Student: The target is a TIGR03792 family protein from Spirulina: MINEWLRFRVNPELREKFIQLDQEIWDGAIATAPGYLGKEVWLGESPDEVVVIVHWESYPLWKSVPQDLVDATEAEFSAQMGAENYQLLEGRGYSIRKLPHN

The starting minibinder is: SKEVRAIIEAIRSAISQDLSFDERIELMVQFYRALKEAGLSKEELEELIEELKELAESSKNEEQRSLLRRLVAIATFFKENGSKPPENPIHFR

Folding the sequences together gives this model.
């Protein structure tokens, strides 16, 4: 299992809008993709920080998402959110070595 | 324009029947691809956006209205950015 870890700076007045549109637009596009396991959204210490973590079965399945689907979905998201209101600061992949008990 | 009219008629034909979830996603991707390749002017994109909004307002089906508003958002992206890819992708490539 691997996590797609994405750190954003957002307009703090629109942080809830960012989270809502991410769910409506991005989950609406990829929740049925092969290997999609789920998504977490973390709030940072600052009101302008949001971390999005997407859980994938494997790196190949994550990278199998068609690029035109990615681009079309982001074009829609950007148009509705306003490109000036969010910025991807960092993206990383993390392999899950150990899961919590329970 | 003839290009805008052709695009609108293709959309009208595609939504003339109920679309599954996967078919709606495919239409969205095909629409994105068509606009990326067509190189429409800002004036043509404004015309397309107005036609799509009119289709959405006249639609009897909320799923169809939602799909058409998503197409409006995609056309708006091209009007504002041309053929440049999105700058802040939620998924990195």
């Amino acid at each position: 299992m691997i996590n797609e870890w994405l750190r954003f700076r957002v307009n703090p007045e629109l942080r809830e809008k960012f989270i809502q549109l991410d769910q409506e637009i991005w989950d609406g596009a990829i929740a049925t993709a092969p290997g999609y396991l789920g998504k977490e959204v973390w709030l940072g210490e600052s009101p302008d920080e949001v971390v999005v973590i997407v859980h994938w079965e494997s790196y190949p399945l994550w990278k199998s998402v068609p690029q035109d689907l990615v681009d079309a979905t982001e074009a829609e998201f950007s148009a509705q959110m306003g490109a000036e209101n969010y910025q991807l600061l960092e993206g990383r992949g993390y392999s899950i070595r150990k899961l919590p008990h329970n | 324009s003839k290009e805008v009219r052709a695009i609108i008629e293709a959309i009208r034909s595609a939504i003339s029947q109920d679309l599954s979830f996967d078919e709606r996603i495919e239409l969205m991707v095909q629409f994105y691809r068509a606009l990326k390749e067509a190189g429409l002017s800002k004036e043509e994109l404004e015309e397309l956006i107005e036609e799509l909004k009119e289709l959405a307002e006249s639609s009897k089906n909320e799923e169809q209205r939602s799909l058409l508003r998503r197409l409006v958002a995609i056309a708006t992206f091209f009007k504002e950015n041309g053929s440049k890819p999105p700058e802040n992708p939620i998924h990195f490539r």

Tutor: None of these binders has been made or tested; structures and binding outcomes alike are predictions.

Student: How does the first step, binder Ile25 to Gly, compare with the starting design in predicted affinity?

Tutor: It falls short in the prediction, so the start remains the current lead. Ile25, in helix 2, grazes target Gly28, Ala29 and Leu69. Glycine holds no lasting contact and may also loosen the helix.

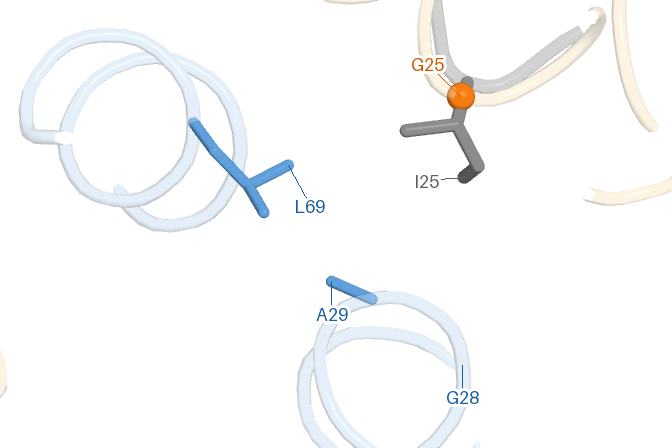
Binder Ile25 to Gly, with the old side chain gray, the new residue orange, and target Gly28, Ala29 and Leu69 blue. In every panel, a dashed line is a polar contact in that particular model; some don't hold up in repeat predictions, and the text doesn't count them.

Student: True or false: a variant combining Val29 to Tyr, Asn88 to Phe and Arg93 to Asp should bind about as well as the current lead.

Tutor: False; predicted binding is far worse. Val29 in helix 2 rests against target Asp68 and Leu69. In the binder's terminal loop, Asn88 hydrogen-bonds to the backbone of target Tyr86, and Arg93 forms a salt bridge with target Asp71. The variant cannot be placed reliably, and no single mutation can be blamed. All are dropped.

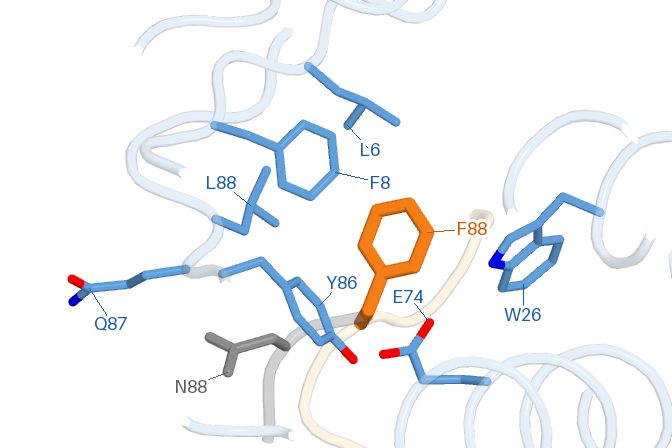
Asn88 to Phe, with target residues including Tyr86, Gln87 and Leu88.

Student: How does Arg70 to Phe affect the computed favourability of binding?

Tutor: It goes down sharply. Arg70, in helix 4, forms a salt bridge with target Glu76. The variant's placement is uncertain, but a bulky nonpolar ring is plausibly a poor partner for that carboxylate.

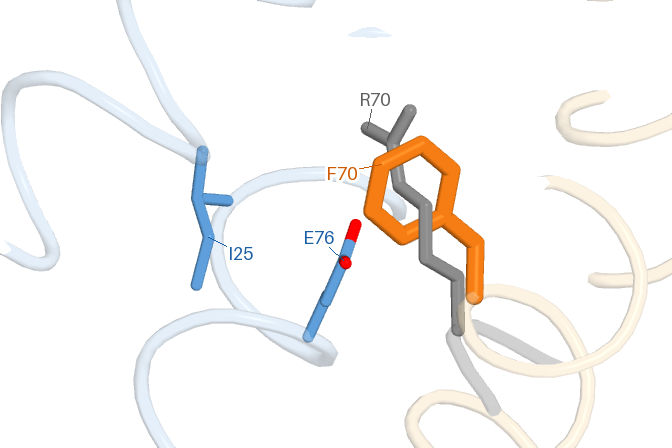
Arg70 to Phe, with the target's Ile25 and Glu76.

Student: Is Phe77 to Leu bad news for binding?

Tutor: Yes, predicted binding suffers badly, and no convincing bound arrangement emerges. Phe77, in helix 4, lies against target Ala75. Leucine is also hydrophobic, so the broad, flat shape of the ring may be what matters.

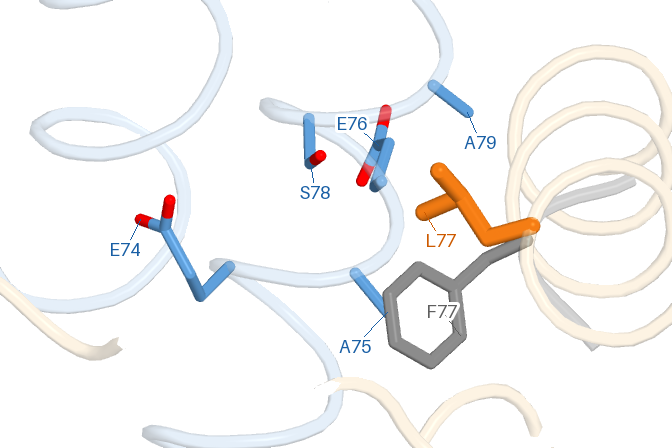
Phe77 to Leu, overlaid on the earlier design's pose, with target Ala75, Ser78 and Ala79.

Student: Which way does Tyr32 to Pro shift affinity?

Tutor: Downward; it is expected to drop steeply. Tyr32, in helix 2, covers Asp71, Ala72 and Ala75 on a target helix. Proline removes the ring and probably distorts the binder's helix, though the variant has no dependable pose to inspect.

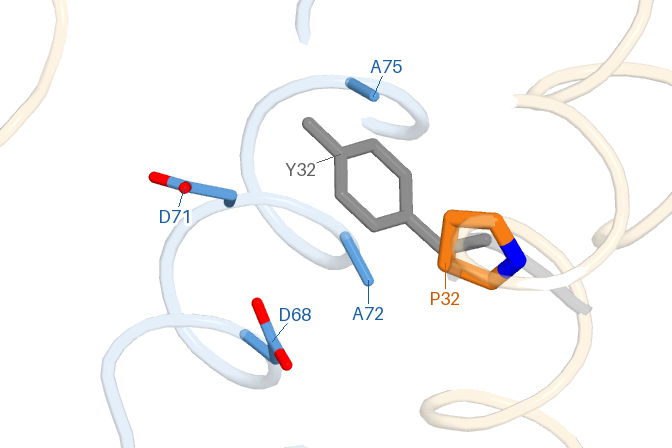
Tyr32 to Pro, overlaid on the earlier design's pose, with target Asp71, Ala72 and Ala75.

Student: How would you describe the impact of Ile90 to Arg?

Tutor: Positive, by the prediction, and this becomes the current lead. In the terminal loop, Ile90 nestles against target Phe8, Trp26 and Phe77. Arginine keeps Trp26, reaches target Leu6 and forms a salt bridge with target Asp22. Its long stem and charged tip seem to suit a greasy site with an acid nearby, despite the positive target Lys39.

Elsewhere, binder Thr76, Pro86 and His91 gain contacts with target Ala79, Asp71 and Val70 respectively, while binder Asn88 and His91 lose their hydrogen bonds to target Tyr86 and Glu4.

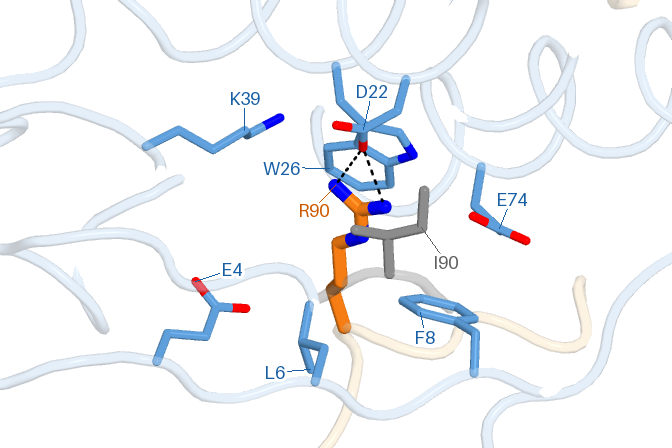
Ile90 to Arg, with target Leu6, Phe8, Asp22, Trp26 and Lys39.

Student: How does Arg93 to Leu compare with the current lead?

Tutor: It matches closely in predicted affinity and is not kept. In the current lead, Arg93 only brushes target Tyr59 and Lys63. Leucine makes a backbone hydrogen bond to Lys63 and settles against target Gly91 and Arg92, but binder Phe92 loses that same packing, which suggests an even trade.

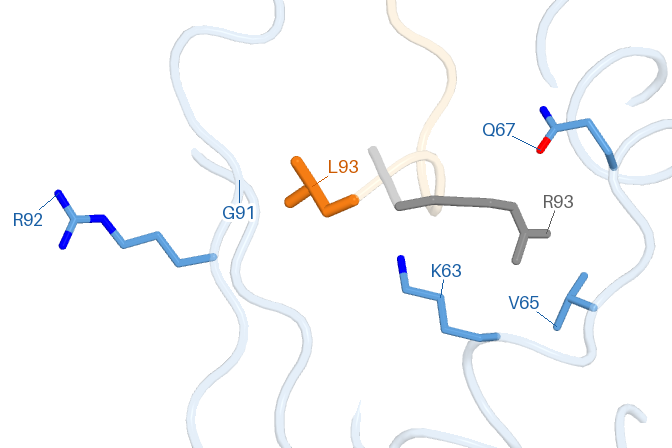
Arg93 to Leu, with target Lys63, Gly91 and Arg92.

Student: True or false: Phe92 to Tyr leaves binding about the same.

Tutor: True, as modelled, so phenylalanine stays. This loop residue touches target Leu6, Trp62, Gly91 and Arg92. Tyrosine retains only Gly91, hydrogen-bonding to its backbone. A new salt bridge from binder Arg90 to target Glu74 and a hydrogen bond from binder His91 to target Trp62 may compensate.

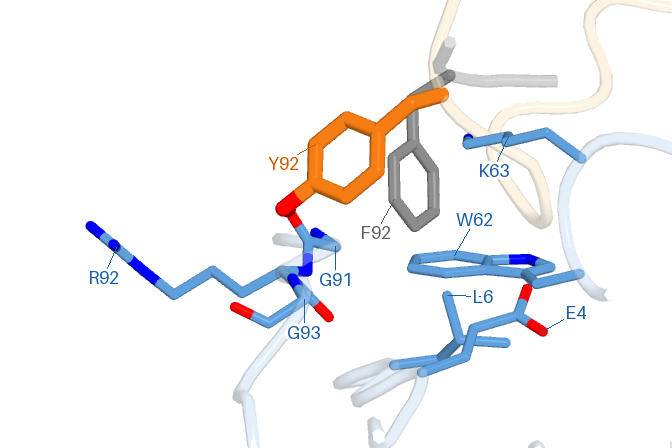
Phe92 to Tyr, with target Leu6, Trp62, Gly91 and Arg92.

Student: What does Phe77 to Asn do to the favourability of binding?

Tutor: It goes down a long way in the prediction. Phe77 now lies against target Ala75 and Ser78. Asparagine reaches only Ala75, and binder Pro86 loses target Asp71. A small polar amide probably covers this patch poorly.

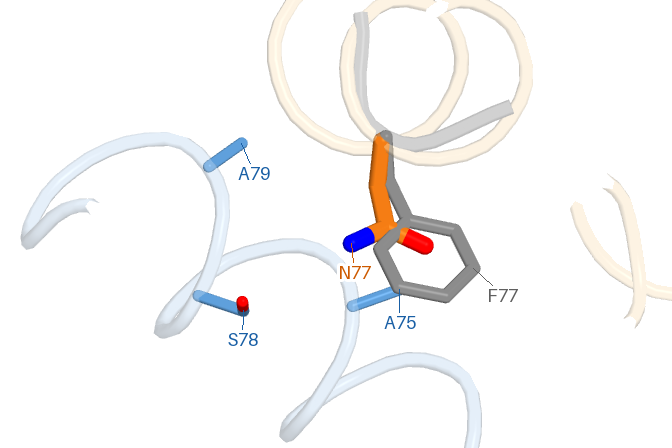
Phe77 to Asn, with target Ala75, Ser78 and Ala79.

Student: Predict the direction in which Tyr32 to Val moves affinity.

Tutor: Downward, with a large computed loss and no trustworthy placement. Valine is probably too short to span target Asp71, Ala72 and Ala75 as tyrosine does, and its branching near the backbone suits helices poorly.

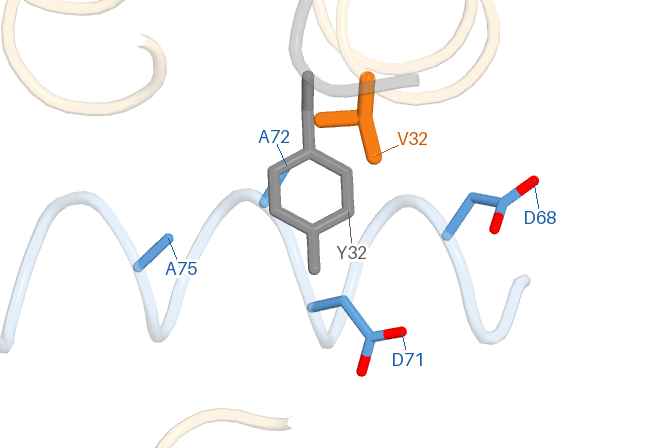
Tyr32 to Val, with target Asp68, Asp71, Ala72 and Ala75.

Student: What is the impact of Arg33 to His?

Tutor: Negative, according to the prediction. Arg33, in helix 2, leans on target Asp68 and forms a salt bridge with it. Histidine, shorter and mostly neutral, hardly reaches that acid. A new contact between binder His91 and target Lys63 apparently cannot make up for it.

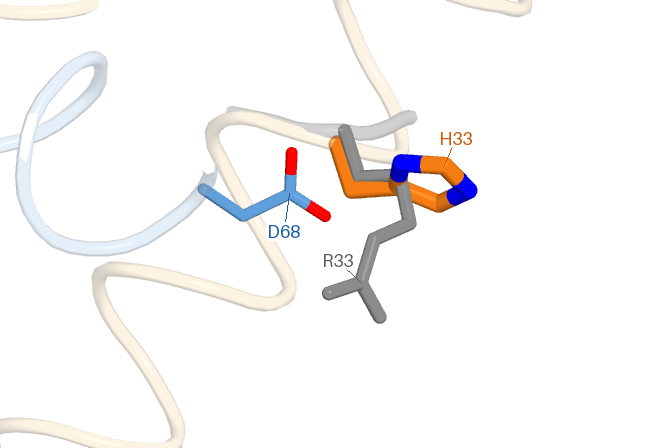
Arg33 to His, with target Asp68.

Student: How does Tyr32 to His measure up to the current lead?

Tutor: It falls far short in predicted affinity, and where it sits on the target is unclear. An aromatic ring alone seems insufficient: the smaller, more polar histidine may fail to reproduce tyrosine's coverage of target Asp71, Ala72 and Ala75.

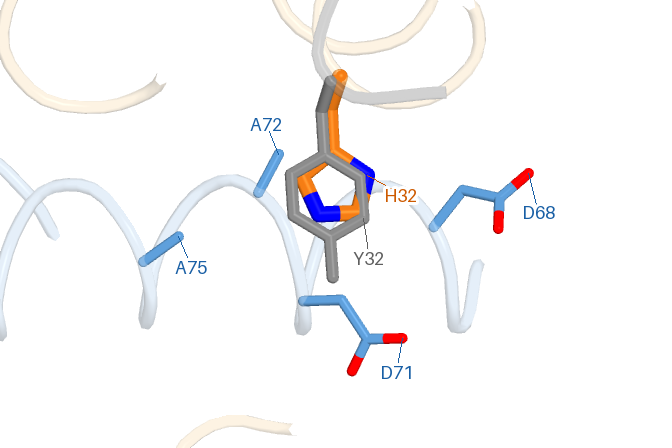
Tyr32 to His, with target Asp68, Asp71, Ala72 and Ala75.

Student: True or false: the Phe77 to His variant and the current lead bind about equally.

Tutor: False; the variant is predicted to bind worse. Histidine keeps target Ala75 but loses Ser78, and binder Thr76 parts from target Ala79. The penalty is milder than with leucine or asparagine, perhaps because a flat ring partly stands in for phenylalanine.

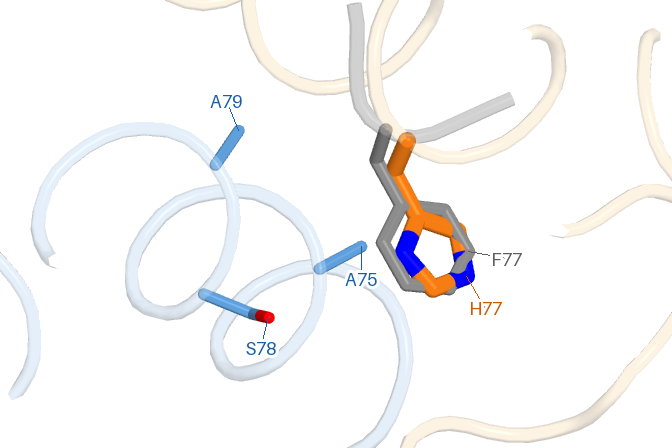
Phe77 to His, with target Ala75, Ser78 and Ala79.

Student: How do Ile25 to Leu, Met28 to Lys and Gln64 to Ile together affect the favourability of binding?

Tutor: It goes up in the prediction, and all three join Arg90 in the current lead. In helix 2, Leu25 keeps target Leu69 and adds Ala29. Where Met28 only skims the surface, Lys28 rests on target Ala72, hydrogen-bonds to Thr73 and forms a salt bridge with Glu76. Position 64, in helix 4, has no persistent target contact either way. Binder Phe92 loses its packing with target Leu6, Trp62 and Arg92. The new charge pair could help, but the credit cannot be divided among these mutations.

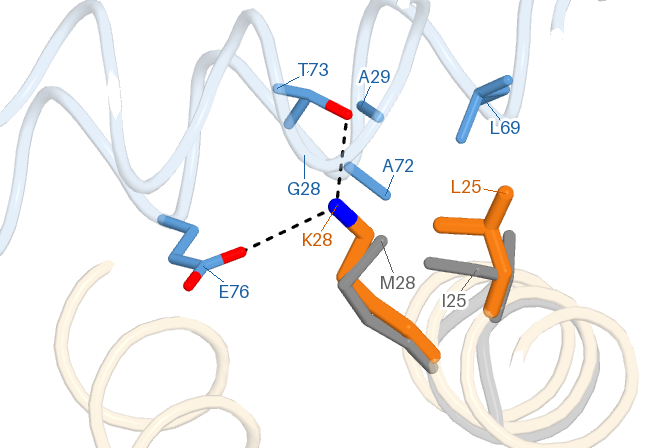
Met28 to Lys and Ile25 to Leu, with target Ala29, Leu69, Ala72, Thr73 and Glu76.

Student: Is Arg33 to Trp bad news?

Tutor: Yes, modelled binding suffers greatly. The salt bridge to target Asp68 disappears and tryptophan finds no stable contact, although binder Phe92 regains target Trp62. Together with the histidine result, this suggests that position 33 needs a positive charge with reach.

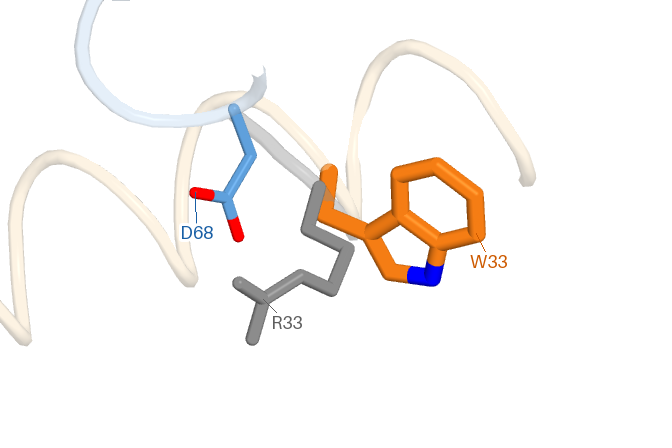
Arg33 to Trp, with target Asp68.

Student: Which way does Arg70 to Ser shift affinity?

Tutor: Upward; it is expected to rise, and serine enters the current lead. A hydrogen bond replaces the salt bridge to target Glu76, which still pairs with binder Lys28. Binder Phe21, Arg33 and His91 gain packing against target Gly28, Asp68 and Lys63 respectively. Meanwhile, Lys28 loses target Ala72 and Thr73, and binder Pro89 eases off target Leu88.

Given phenylalanine's result, a polar partner for Glu76 may matter more here than a charge. Serine is only tried with Lys28 present, however, so its benefit could depend on that lysine.

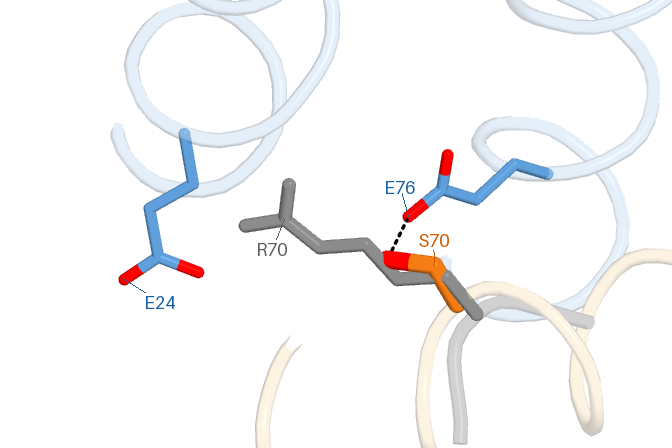
Arg70 to Ser, with target Glu24 and Glu76.

Student: How would you describe the impact of Phe92 to Thr?

Tutor: Negligible, as computed, and the current lead stands. Threonine gives up the ring's packing with target Leu6, Trp62, Gly91 and Arg92, and the backbone hydrogen bond to target Lys63 fades to a glancing touch. The contacts do not explain why this costs so little.

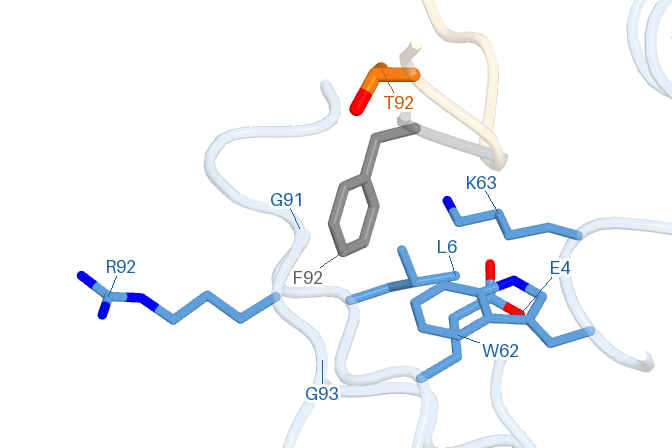
Phe92 to Thr, with target Leu6, Trp62, Lys63, Gly91 and Arg92.

Student: How does Pro89 to Ala compare with the current lead?

Tutor: It matches closely in predicted affinity, so proline stays. This loop residue trades a faint contact with target Leu88 for packing against target Glu74, suggesting that proline's rigidity is not essential here.

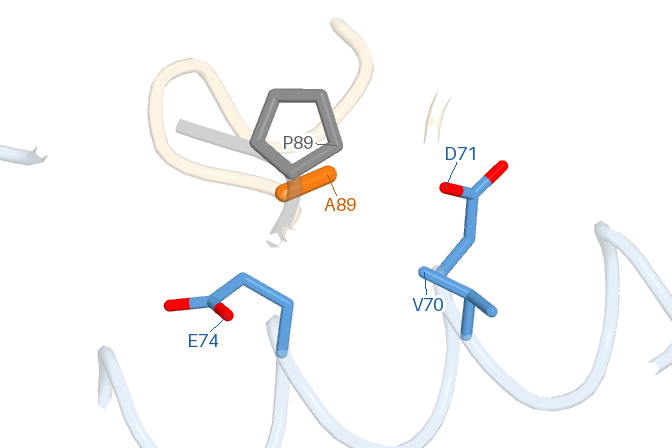
Pro89 to Ala, with target Val70, Asp71 and Glu74.

Student: Which design comes out best overall?

Tutor: The one carrying Ile25 to Leu, Met28 to Lys, Gln64 to Ile, Arg70 to Ser and Ile90 to Arg. It is predicted to bind far better than the start, with a confidently modelled interface.

Its sequence is: SKEVRAIIEAIRSAISQDLSFDERLELKVQFYRALKEAGLSKEELEELIEELKELAESSKNEEIRSLLRSLVAIATFFKENGSKPPENPRHFR

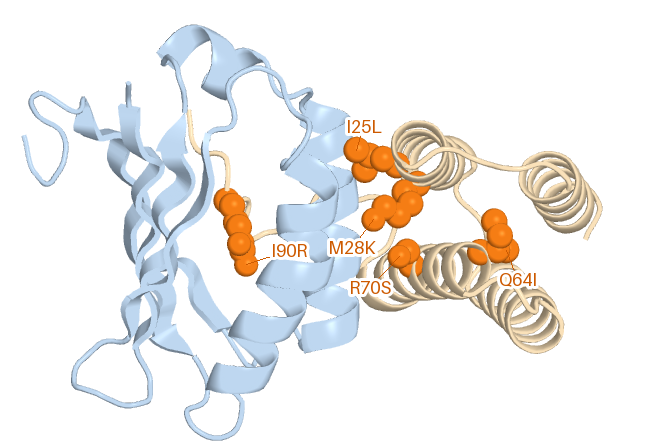
The final complex, with the target pale blue, the binder pale orange and side chains that differ from the start as orange spheres.

Student: What does this target want from a binder?

Tutor: The predictions favour large aromatic rings against the target helix around Ala75, supplied by binder Tyr32 and Phe77. They also favour partners for the target's acids: binder Arg33 for Asp68, Arg90 for Asp22 and its hydrophobic surroundings, and a small polar Ser70 alongside Lys28 for Glu76. Leu25 and Lys28 are supported only as part of a group with Ile64, while binder positions 89, 92 and 93 tolerate the mutations tried.

The predictions argue against shrinking the rings at 32 and 77, removing the charge at 33, placing a bulky nonpolar ring at 70, or putting glycine or proline into the binding face of helix 2.